The N-terminal domain of a Nocardioides RsbU-type phosphoserine phosphatase protein presents a largely helical site where nonpolar side chains lie among arginines and glutamates. A binder must cover the nonpolar surface without stranding those charges away from water. The binder here is a nanobody, numbered sequentially along its chain rather than by an antibody convention. All structures and outcomes are computed, not measured.

Target sequence: MAGDVTDPLERFRLDYAPLLLRHLARRDESGLQAAYQLGRRAMQESVGLLDVVRVHNDLFLEVLATVRHLDEVLDLTETASTLLIDLVASFEVAQRGFMDARRGAQPE

Starting binder: QVQLQESGGGLVQPGSSLRLSCAASGFFFIFYVMHWVRQAPGKGPEWVSSIDSFNGTTNYATSVKGRFSISRDNPSKTLYLQMNSLRPEDSAVYYCAARLPEPEPSFSLDFDYRGQGTQVTVSS

Predicted structure:
């Protein structure tokens, strides 16, 4: 790991890249859990939702550039999508919690 | 089937350079952190260098840092090791190896795949 990287977006990319590659290879639940936690950390460090999605897409396109068969593209895309969903799910949970807290404060 | 085939070894004099290549097939090369490991006669294996899939991070053993340079070409599924300023203690069989990335860097010698090796001999 780049232990002294100060840019939160670059730190996210460095941590997400191996997670994506391992998940594409193994497809186990540990990858999904890790993606969710990484998304939470990225949001806490003020990395935006659109930035994390763009990083995912950039990295995945690099993977696809090395693939020669359509069946492999379809399979890898489906697998990558499951990881992306868990990555961005933390943003949805945070948004819902924020909206709930605002409603709870208002009726006071 | 998975295959890692090293080449480029040879007999050279101290101070010389060699470039090793490792051709990979039978697996998605881009998924893997690639490594060079060497083993001299009568000694245990020694990790030499690694490179991440997206060319973001290279790592070197202290004994070779500044003299060796690792690189990879993902489209051609090829790993390289440029060895400069070779010394007699660099003499070994050099192995190409692959392991799926982990969240924390590892210098473990437990690899998913390993090649058969190429001999490098540095002698005067």
């Amino acid at each position: 790991m780049a232990g002294d990287v100060t840019d939160p977006l670059e730190r996210f990319r460095l941590d997400y890249a191996p997670l994506l590659l391992r998940h594409l290879a193994r497809r186990d639940e540990s990858g999904l859990q890790a993606a969710y936690q990484l998304g939470r950390r990225a949001m806490q460090e003020s990395v935006g939702l659109l930035d994390v999605v763009r990083v995912h897409n950039d990295l995945f396109l690099e993977v696809l550039a090395t693939v020669r068969h359509l069946d492999e593209v379809l399979d890898l895309t489906e697998t990558a999508s499951t990881l992306l969903i868990d990555l961005v799910a933390s943003f949805e949970v945070a948004q819902r919690g924020f909206m709930d807290a605002r409603r709870g404060a208002q009726p006071e | 089937q998975v295959q890692l085939q090293e080449s480029g070894g040879g007999l050279v004099q101290p101070g010389s350079s060699l470039r090793l290549s490792c051709a990979a097939s039978g697996f998605f090369f881009i998924f893997y952190v690639m490594h060079w490991v060497r083993q001299a006669p009568g000694k245990g294996p020694e990790w030499v260098s690694s490179i991440d899939s997206f060319n973001g991070t290279t790592n070197y053993a202290t004994s070779v840092k500044g003299r060796f340079s690792i690189s990879r070409d993902n489209p051609s599924k090829t790993l390289y090791l440029q060895m400069n300023s070779l010394r007699p203690e660099d003499s070994a069989v050099y192995y190409c190896a692959a392991r799926l990335p982990e969240p924390e860097p590892s210098f473990s010698l437990d690899f998913d795949y390993r090649g058969q090796g190429t001999q490098v001999t540095v002698s005067s």

Every swap is made in the binder, on the best design so far, called the template.

## Trial 1: Positions 31 and 101

The first swaps are phenylalanine 31 to tyrosine in CDR1 and proline 101 to leucine in CDR3. Phe31 rests on target Leu24 and Ala25, and Pro101 on target Pro18. If both are made, binding is predicted to be severely compromised, so the template stays. The variant has no reliable placement on the target. A buried hydroxyl or a loosened loop could be responsible.

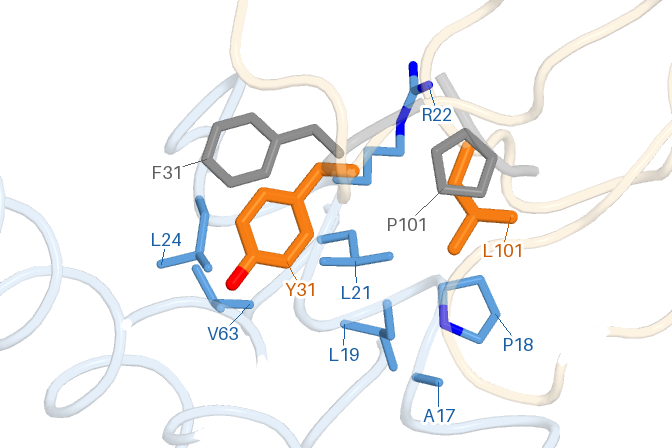
Phenylalanine 31 to tyrosine and proline 101 to leucine, overlaid on the earlier pose, with old side chains gray, new ones orange and target residues, including Pro18 and Leu24, blue. In every panel, a dashed line is a polar contact in that particular model; the discussion ignores those that don't recur across predictions.

## Trial 2: Positions 30, 31 and 56

This trial combines isoleucine 30 to aspartate, phenylalanine 31 to leucine and, in CDR2, glycine 56 to alanine. Ile30 touches target Val63 and Thr66, Phe31 covers target Leu24 and Ala25, and Gly56 has no lasting contact. According to the prediction, the binder becomes far worse at holding the target, and the swaps are dropped. No clear pose emerges. A charge against nonpolar surface is one plausible cause.

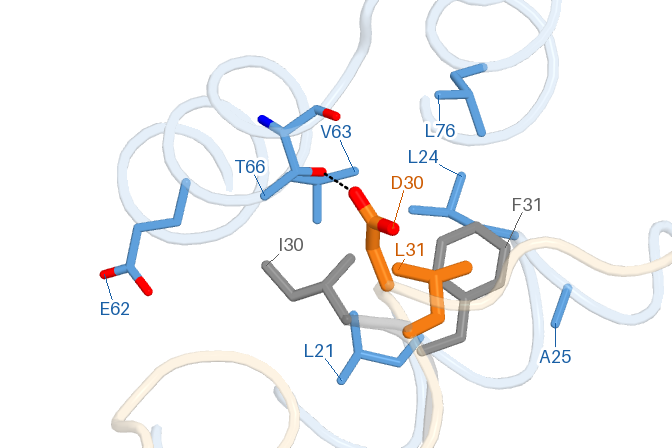
Phenylalanine 31 to leucine and isoleucine 30 to aspartate, with target Leu24, Ala25, Val63 and Thr66.

## Trial 3: Positions 100 and 102

Consider leucine 100 to aspartate with glutamate 102 to tyrosine, both in CDR3. Leu100 lies against target Ala25 and Arg26, while Glu102 forms a salt bridge with target Arg22. The pair greatly hurts predicted binding and is discarded. The new contacts are uncertain, but aspartate may replace leucine's nonpolar surface poorly, even near arginines, or tyrosine may lack room.

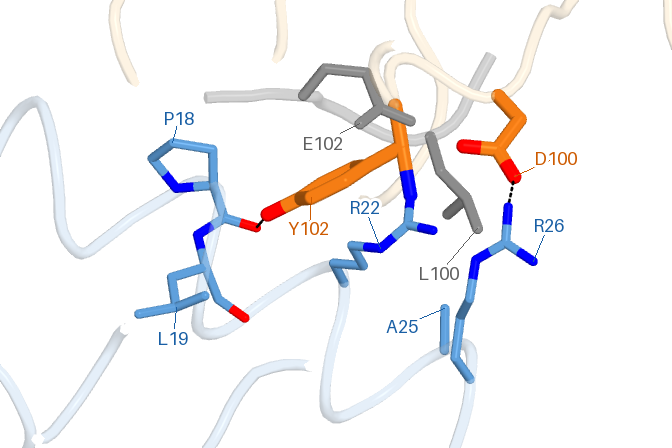
Glutamate 102 to tyrosine and leucine 100 to aspartate, with target Arg22, Ala25 and Arg26.

## Trial 4: Positions 28, 31 and 102

The swaps are phenylalanine 28 to leucine, phenylalanine 31 to leucine and glutamate 102 to glycine. In CDR1, Phe28 touches target Val67, Glu72 and Leu76, and Phe31 touches target Leu24 and Ala25. Glu102 pairs with target Arg22. For predicted binding, the combination is beneficial, and it becomes the template.

Leu28 keeps only target Leu76, but Leu31 adds target Leu21 and Val63, bridging two helical segments. Gly102 merely grazes target Arg22, and binder Pro101 gains target Leu21. Smaller side chains may let the loops seat more closely, although no swap can be credited alone. The salt bridge appears dispensable in this setting.

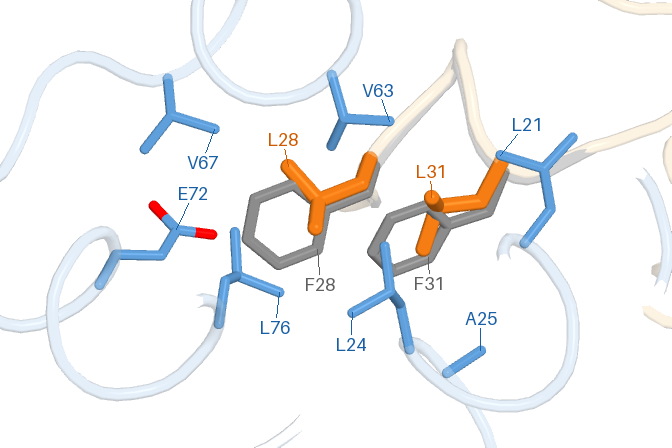
Phenylalanines 28 and 31 to leucine, with target Leu21, Leu24, Val63 and Leu76.

## Trial 5: Positions 30, 55 and 101

Next come isoleucine 30 to phenylalanine, asparagine 55 to proline and proline 101 to tryptophan. Ile30 now meets target Glu62, Val63 and Thr66, and Asn55 in CDR2 brushes target Arg13 and Leu14. Pro101 sits on target Pro18 and Leu21, its backbone hydrogen-bonded to target Arg22. What these swaps do is sharply reduce modelled binding, so none is kept. No dependable pose results, perhaps because the large rings crowd the interface or the new proline distorts CDR2.

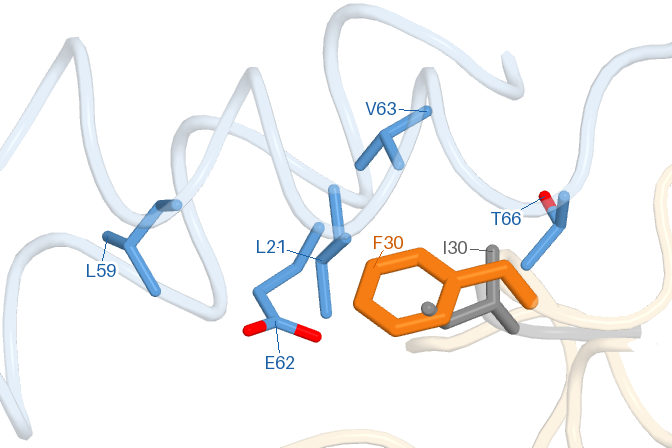
Isoleucine 30 to phenylalanine, with target Glu62, Val63 and Thr66.

## Trial 6: Position 30

Isoleucine 30 to valine removes one carbon from the side chain touching target Glu62, Val63 and Thr66. Once it is made, the binder is expected to grip more loosely than the template, which stays. Val30 retains target Val63 and Thr66 but loses Glu62, suggesting that isoleucine's extra reach matters.

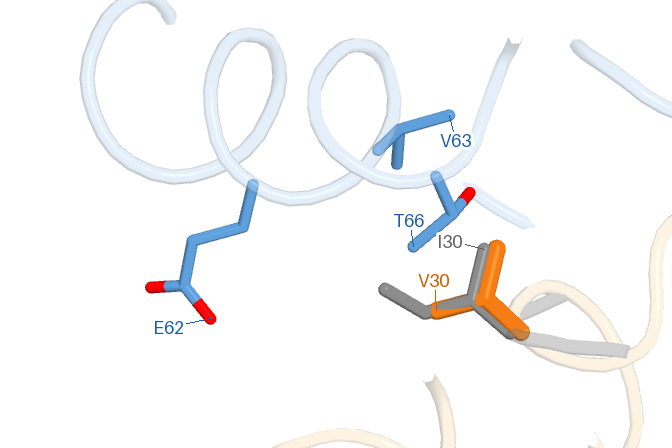
Isoleucine 30 to valine, with target Glu62, Val63 and Thr66.

## Trial 7: Position 28

Leucine 28 to asparagine alters the residue resting on target Leu76. If this swap is made, predicted binding is badly compromised, so Leu28 remains. The variant cannot be placed reliably. Because the two side chains are similar in size, polarity is the likely problem: a target leucine offers an amide no side-chain hydrogen bonds in exchange for lost water.

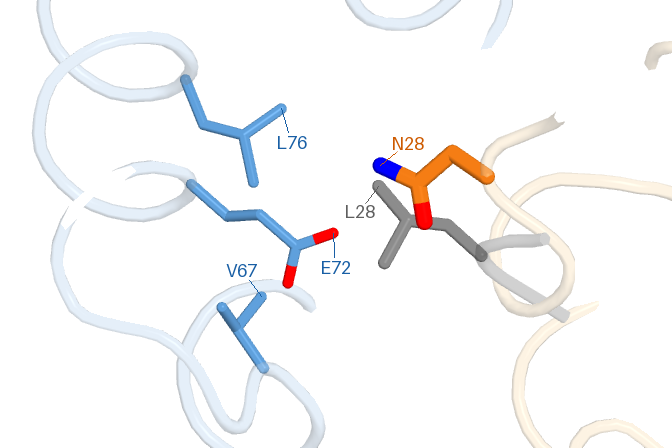
Leucine 28 to asparagine, with target Val67, Glu72 and Leu76.

## Trial 8: Position 30

Isoleucine 30 to tyrosine puts an aromatic ring where the template meets target Glu62, Val63 and Thr66. According to the prediction, this makes the binder much worse at holding the target, and Ile30 stays. No convincing pose is found. Together with the valine result, this suggests a narrow size preference, with valine too short and tyrosine too bulky.

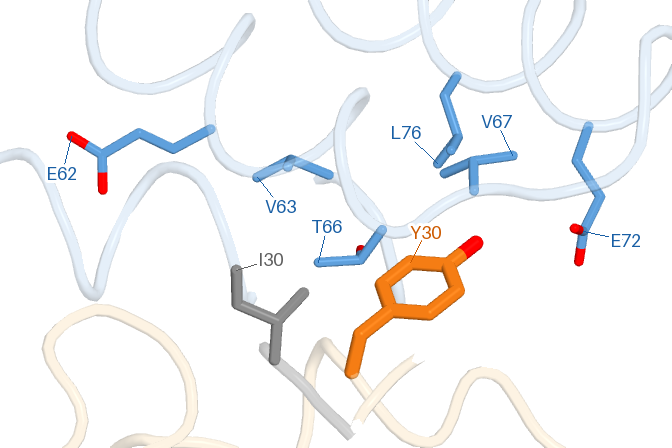
Isoleucine 30 to tyrosine, with target Glu62, Val63, Thr66 and Val67.

## Trial 9: Positions 31, 54 and 101

Now take leucine 31 to phenylalanine, phenylalanine 54 to isoleucine and proline 101 to glutamine. Leu31 contacts target Leu21, Leu24, Ala25 and Val63. Phe54 in CDR2 covers target Ala17, Leu21, Leu59 and Glu62, and Pro101 meets target Pro18, Leu21 and Arg22. The set greatly hurts computed binding and is rejected. The new arrangement is unclear, but all three old residues surround target Leu21, so packing there may be disrupted.

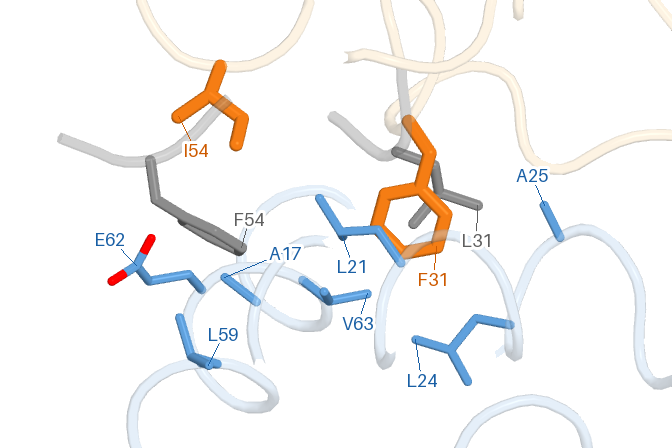
Leucine 31 to phenylalanine and phenylalanine 54 to isoleucine, with target Leu21, Leu24 and Leu59.

## Trial 10: Positions 100 and 101

Leucine 100 to tyrosine and proline 101 to glycine change neighbors that together span target Pro18, Leu21, Arg22, Ala25 and Arg26. For predicted binding, the pair is very harmful, and the template stands. The binder finds no definite position. Glycine removes proline's packing surface and frees the backbone, while tyrosine adds bulk, and either could unseat CDR3.

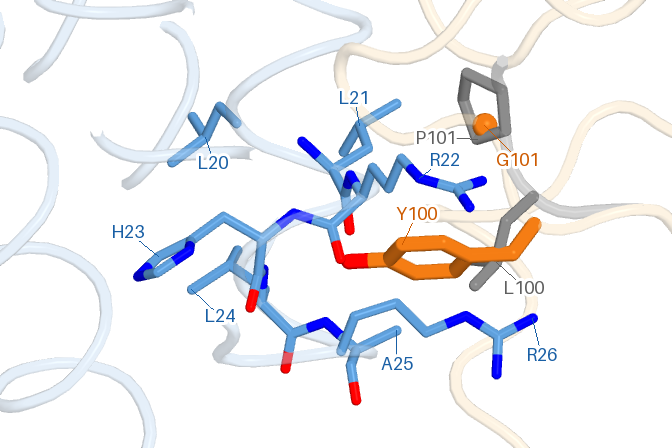
Leucine 100 to tyrosine and proline 101 to glycine, overlaid on the earlier pose near target Leu21, Arg22, Ala25 and Arg26.

## Trial 11: Positions 53 and 101

Serine 53 to valine accompanies proline 101 to tryptophan. Ser53 in CDR2 skims target Leu21, which Pro101 also touches along with target Pro18 and Arg22. The effect is a steep fall in modelled binding, and neither swap is retained. Without a trustworthy pose, crowding around target Leu21 by the enlarged side chains is only an inference.

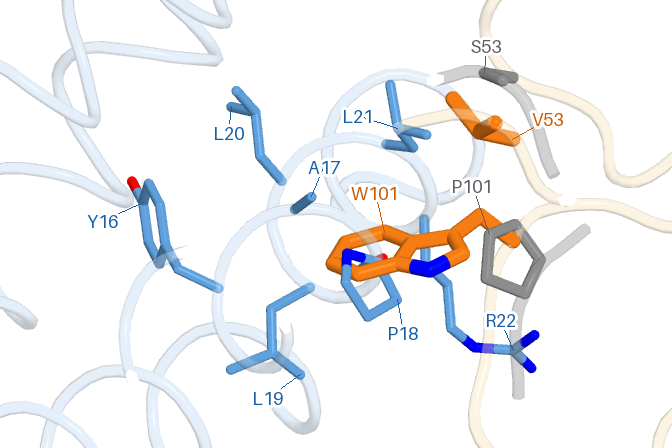
Proline 101 to tryptophan and serine 53 to valine, overlaid on the earlier pose near target Pro18, Leu21 and Arg22.

## Trial 12: Position 55

Asparagine 55 to leucine replaces a residue in faint contact with target Arg13 and Leu14. Once it is made, the binder is expected to grip about as tightly as the template, which is kept. Leu55 does settle against target Leu14, but a nonpolar contact at the rim seems to add little.

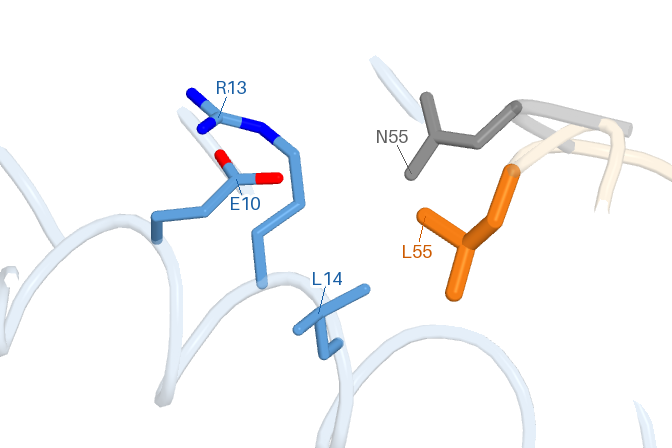
Asparagine 55 to leucine, with target Glu10, Arg13 and Leu14.

## Trial 13: Positions 28, 30 and 31

CDR1 receives leucine 28 to valine, isoleucine 30 to leucine and leucine 31 to histidine. The old residues cover a target strip that includes Leu76, Thr66, Val63 and Leu24. If all three swaps are made, binding is predicted to suffer heavily, so the template is unchanged. No firm pose appears. Polar histidine may suit this strip poorly, and altered branching at the other positions may spoil the fit.

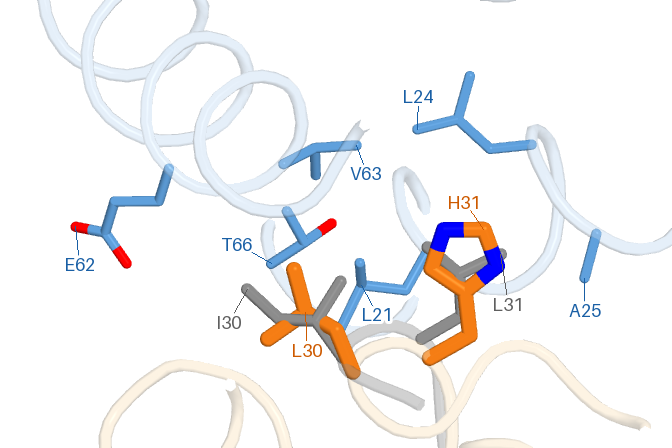
Leucine 31 to histidine and isoleucine 30 to leucine, with target Leu21, Leu24, Val63 and Thr66.

## Trial 14: Positions 31 and 54

The swaps are leucine 31 to tyrosine and phenylalanine 54 to leucine. Both old residues touch target Leu21, with Leu31 also reaching target Val63 and Phe54 target Leu59. According to the prediction, the binder holds the target far less well, and the pair is set aside. Its contacts cannot be assigned, but a ring added at one position apparently does not replace a ring removed at the other.

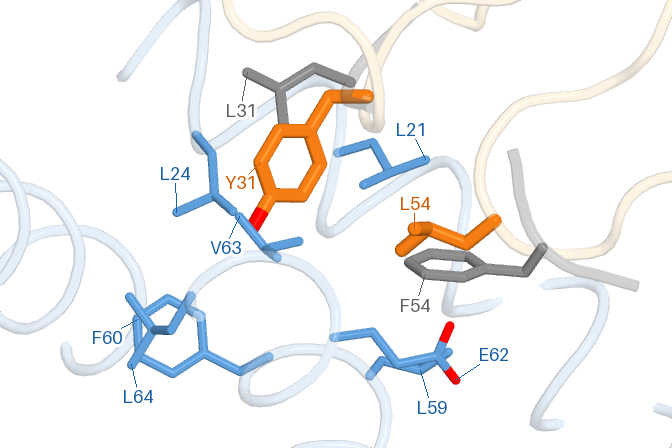
Leucine 31 to tyrosine and phenylalanine 54 to leucine, overlaid on the earlier pose near target Leu21, Leu59 and Val63.

## Trial 15: Positions 52 and 55

Consider aspartate 52 to alanine with asparagine 55 to glycine, both in CDR2. Asp52 has no persistent target contact, and Asn55 only brushes target Arg13 and Leu14. The pair helps predicted binding and enters the template. Neither new residue holds a target contact, so contacts do not explain the gain. Removing a charge or easing the turn around binder Phe54 might contribute.

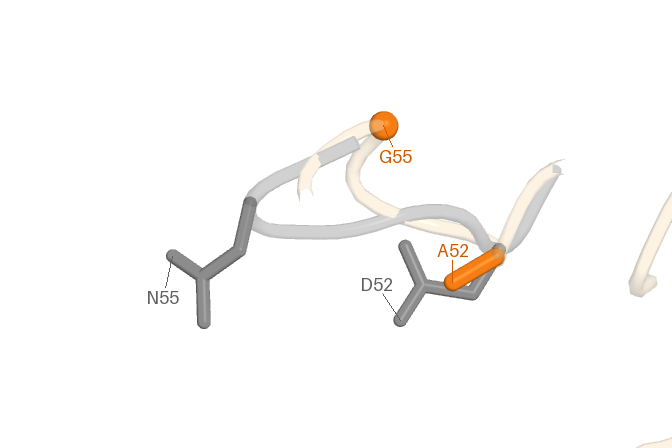
Asparagine 55 to glycine and aspartate 52 to alanine, with the old binder overlaid on the new pose and no target residue near enough to draw.

## Trial 16: Position 101

Proline 101 to histidine changes the residue that lies on target Pro18 and Leu21 and hydrogen-bonds through its backbone to target Arg22. For computed binding, the swap is very harmful, and Pro101 stays. No reliable pose remains. This swap isolates the position, and suggests that proline's compact ring supplies both a close fit and a suitable backbone shape.

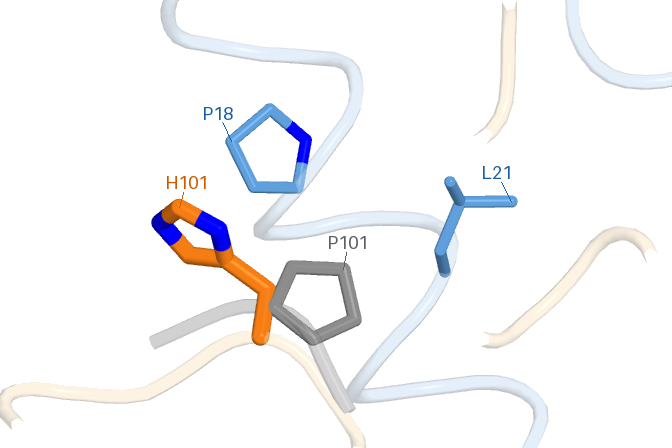
Proline 101 to histidine, with target Pro18 and Leu21.

## Trial 17: Position 57

Threonine 57 to isoleucine changes a CDR2 residue with no regular target partner. What it does is leave predicted binding essentially as it was, so the template keeps threonine. Ile57 just reaches target Leu14, probably burying too little surface to matter.

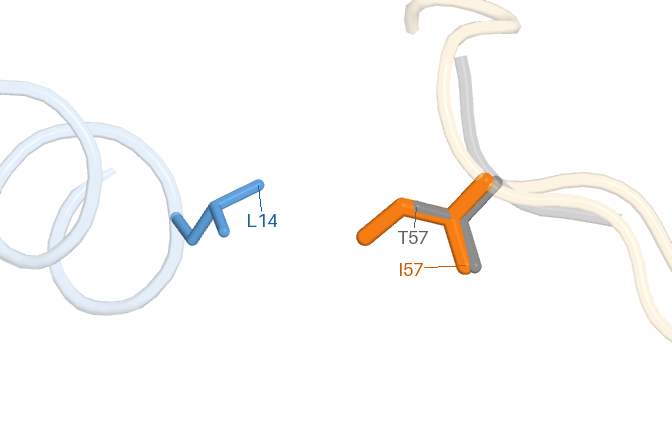
Threonine 57 to isoleucine, with target Leu14.

## Trial 18: Position 29

Phenylalanine 29 to leucine alters a CDR1 residue that makes no lasting target contact. Once it is made, the binder is expected to grip more tightly than the template, and the swap is carried forward. Leu29 also stays off the target, but neighboring Leu28 gains target Val67. The effect is probably indirect, through a shift in how the loop sits.

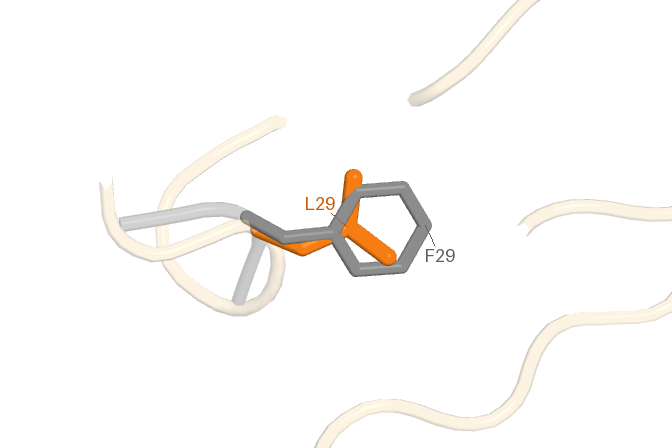
Phenylalanine 29 to leucine, with no target residue near enough to draw.

## Trial 19: Positions 31, 54 and 101

This trial joins leucine 31 to aspartate, phenylalanine 54 to tyrosine and proline 101 to valine. The old residues share target Leu21 and extend to target Val63, Leu59 and Pro18, respectively. If these swaps are made, predicted binding is severely compromised, and the template stays. No credible pose is obtained. A buried charge, an added hydroxyl or the missing proline could each be at fault.

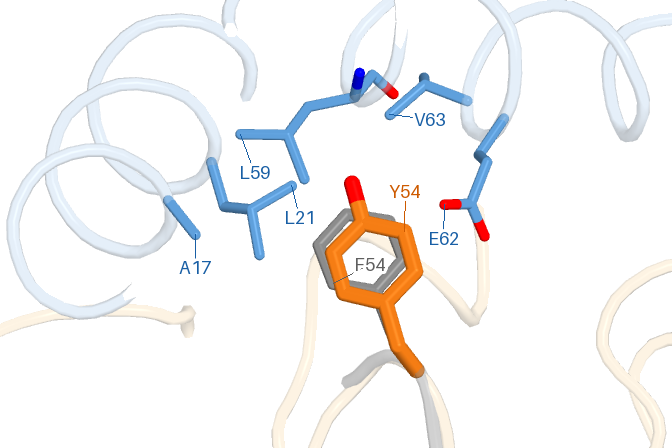
Phenylalanine 54 to tyrosine, overlaid on the earlier pose near target Leu21, Leu59 and Glu62.

## The resulting design

The best design is the template from trial 18, predicted to bind far better than the start. It carries leucine in place of phenylalanines 28, 29 and 31, along with aspartate 52 to alanine, asparagine 55 to glycine and glutamate 102 to glycine.

Final binder: QVQLQESGGGLVQPGSSLRLSCAASGFLLILYVMHWVRQAPGKGPEWVSSIASFGGTTNYATSVKGRFSISRDNPSKTLYLQMNSLRPEDSAVYYCAARLPGPEPSFSLDFDYRGQGTQVTVSS

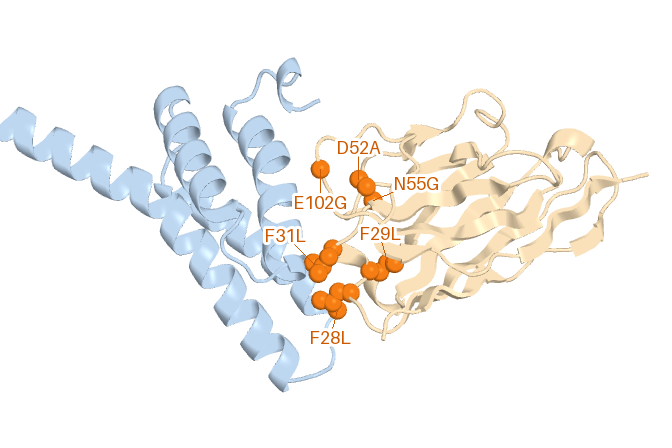
The whole final complex, with the target pale blue, the binder pale orange and side chains that differ from the start as orange spheres.

The predictions favor a closely fitted nonpolar surface. In CDR1, this means aliphatic side chains: Leu28 on target Val67 and Leu76, Ile30 on target Glu62, Val63 and Thr66, and Leu31 among target Leu21, Leu24, Ala25 and Val63. Binder Phe54 lays its ring on target Leu21, Leu59 and Glu62, and binder Pro101 covers target Pro18 and Leu21 while its backbone bonds to target Arg22. Binder Leu100 on target Arg22 and Ala25, and framework Pro75 on target Thr66, complete the interface.

Single swaps argue against a polar amide at binder position 28, a shorter or aromatic side chain at 30, and replacing the proline at 101. The case for Leu31, Phe54 and Leu100 is less direct, since they change only alongside other swaps. Neither a salt bridge to target Arg22 nor added contact with target Leu14 appears necessary. The predictions instead favor preserving the nonpolar contacts, avoiding extra bulk or charge among them, and placing smaller residues at the supporting binder positions 29, 52, 55 and 102.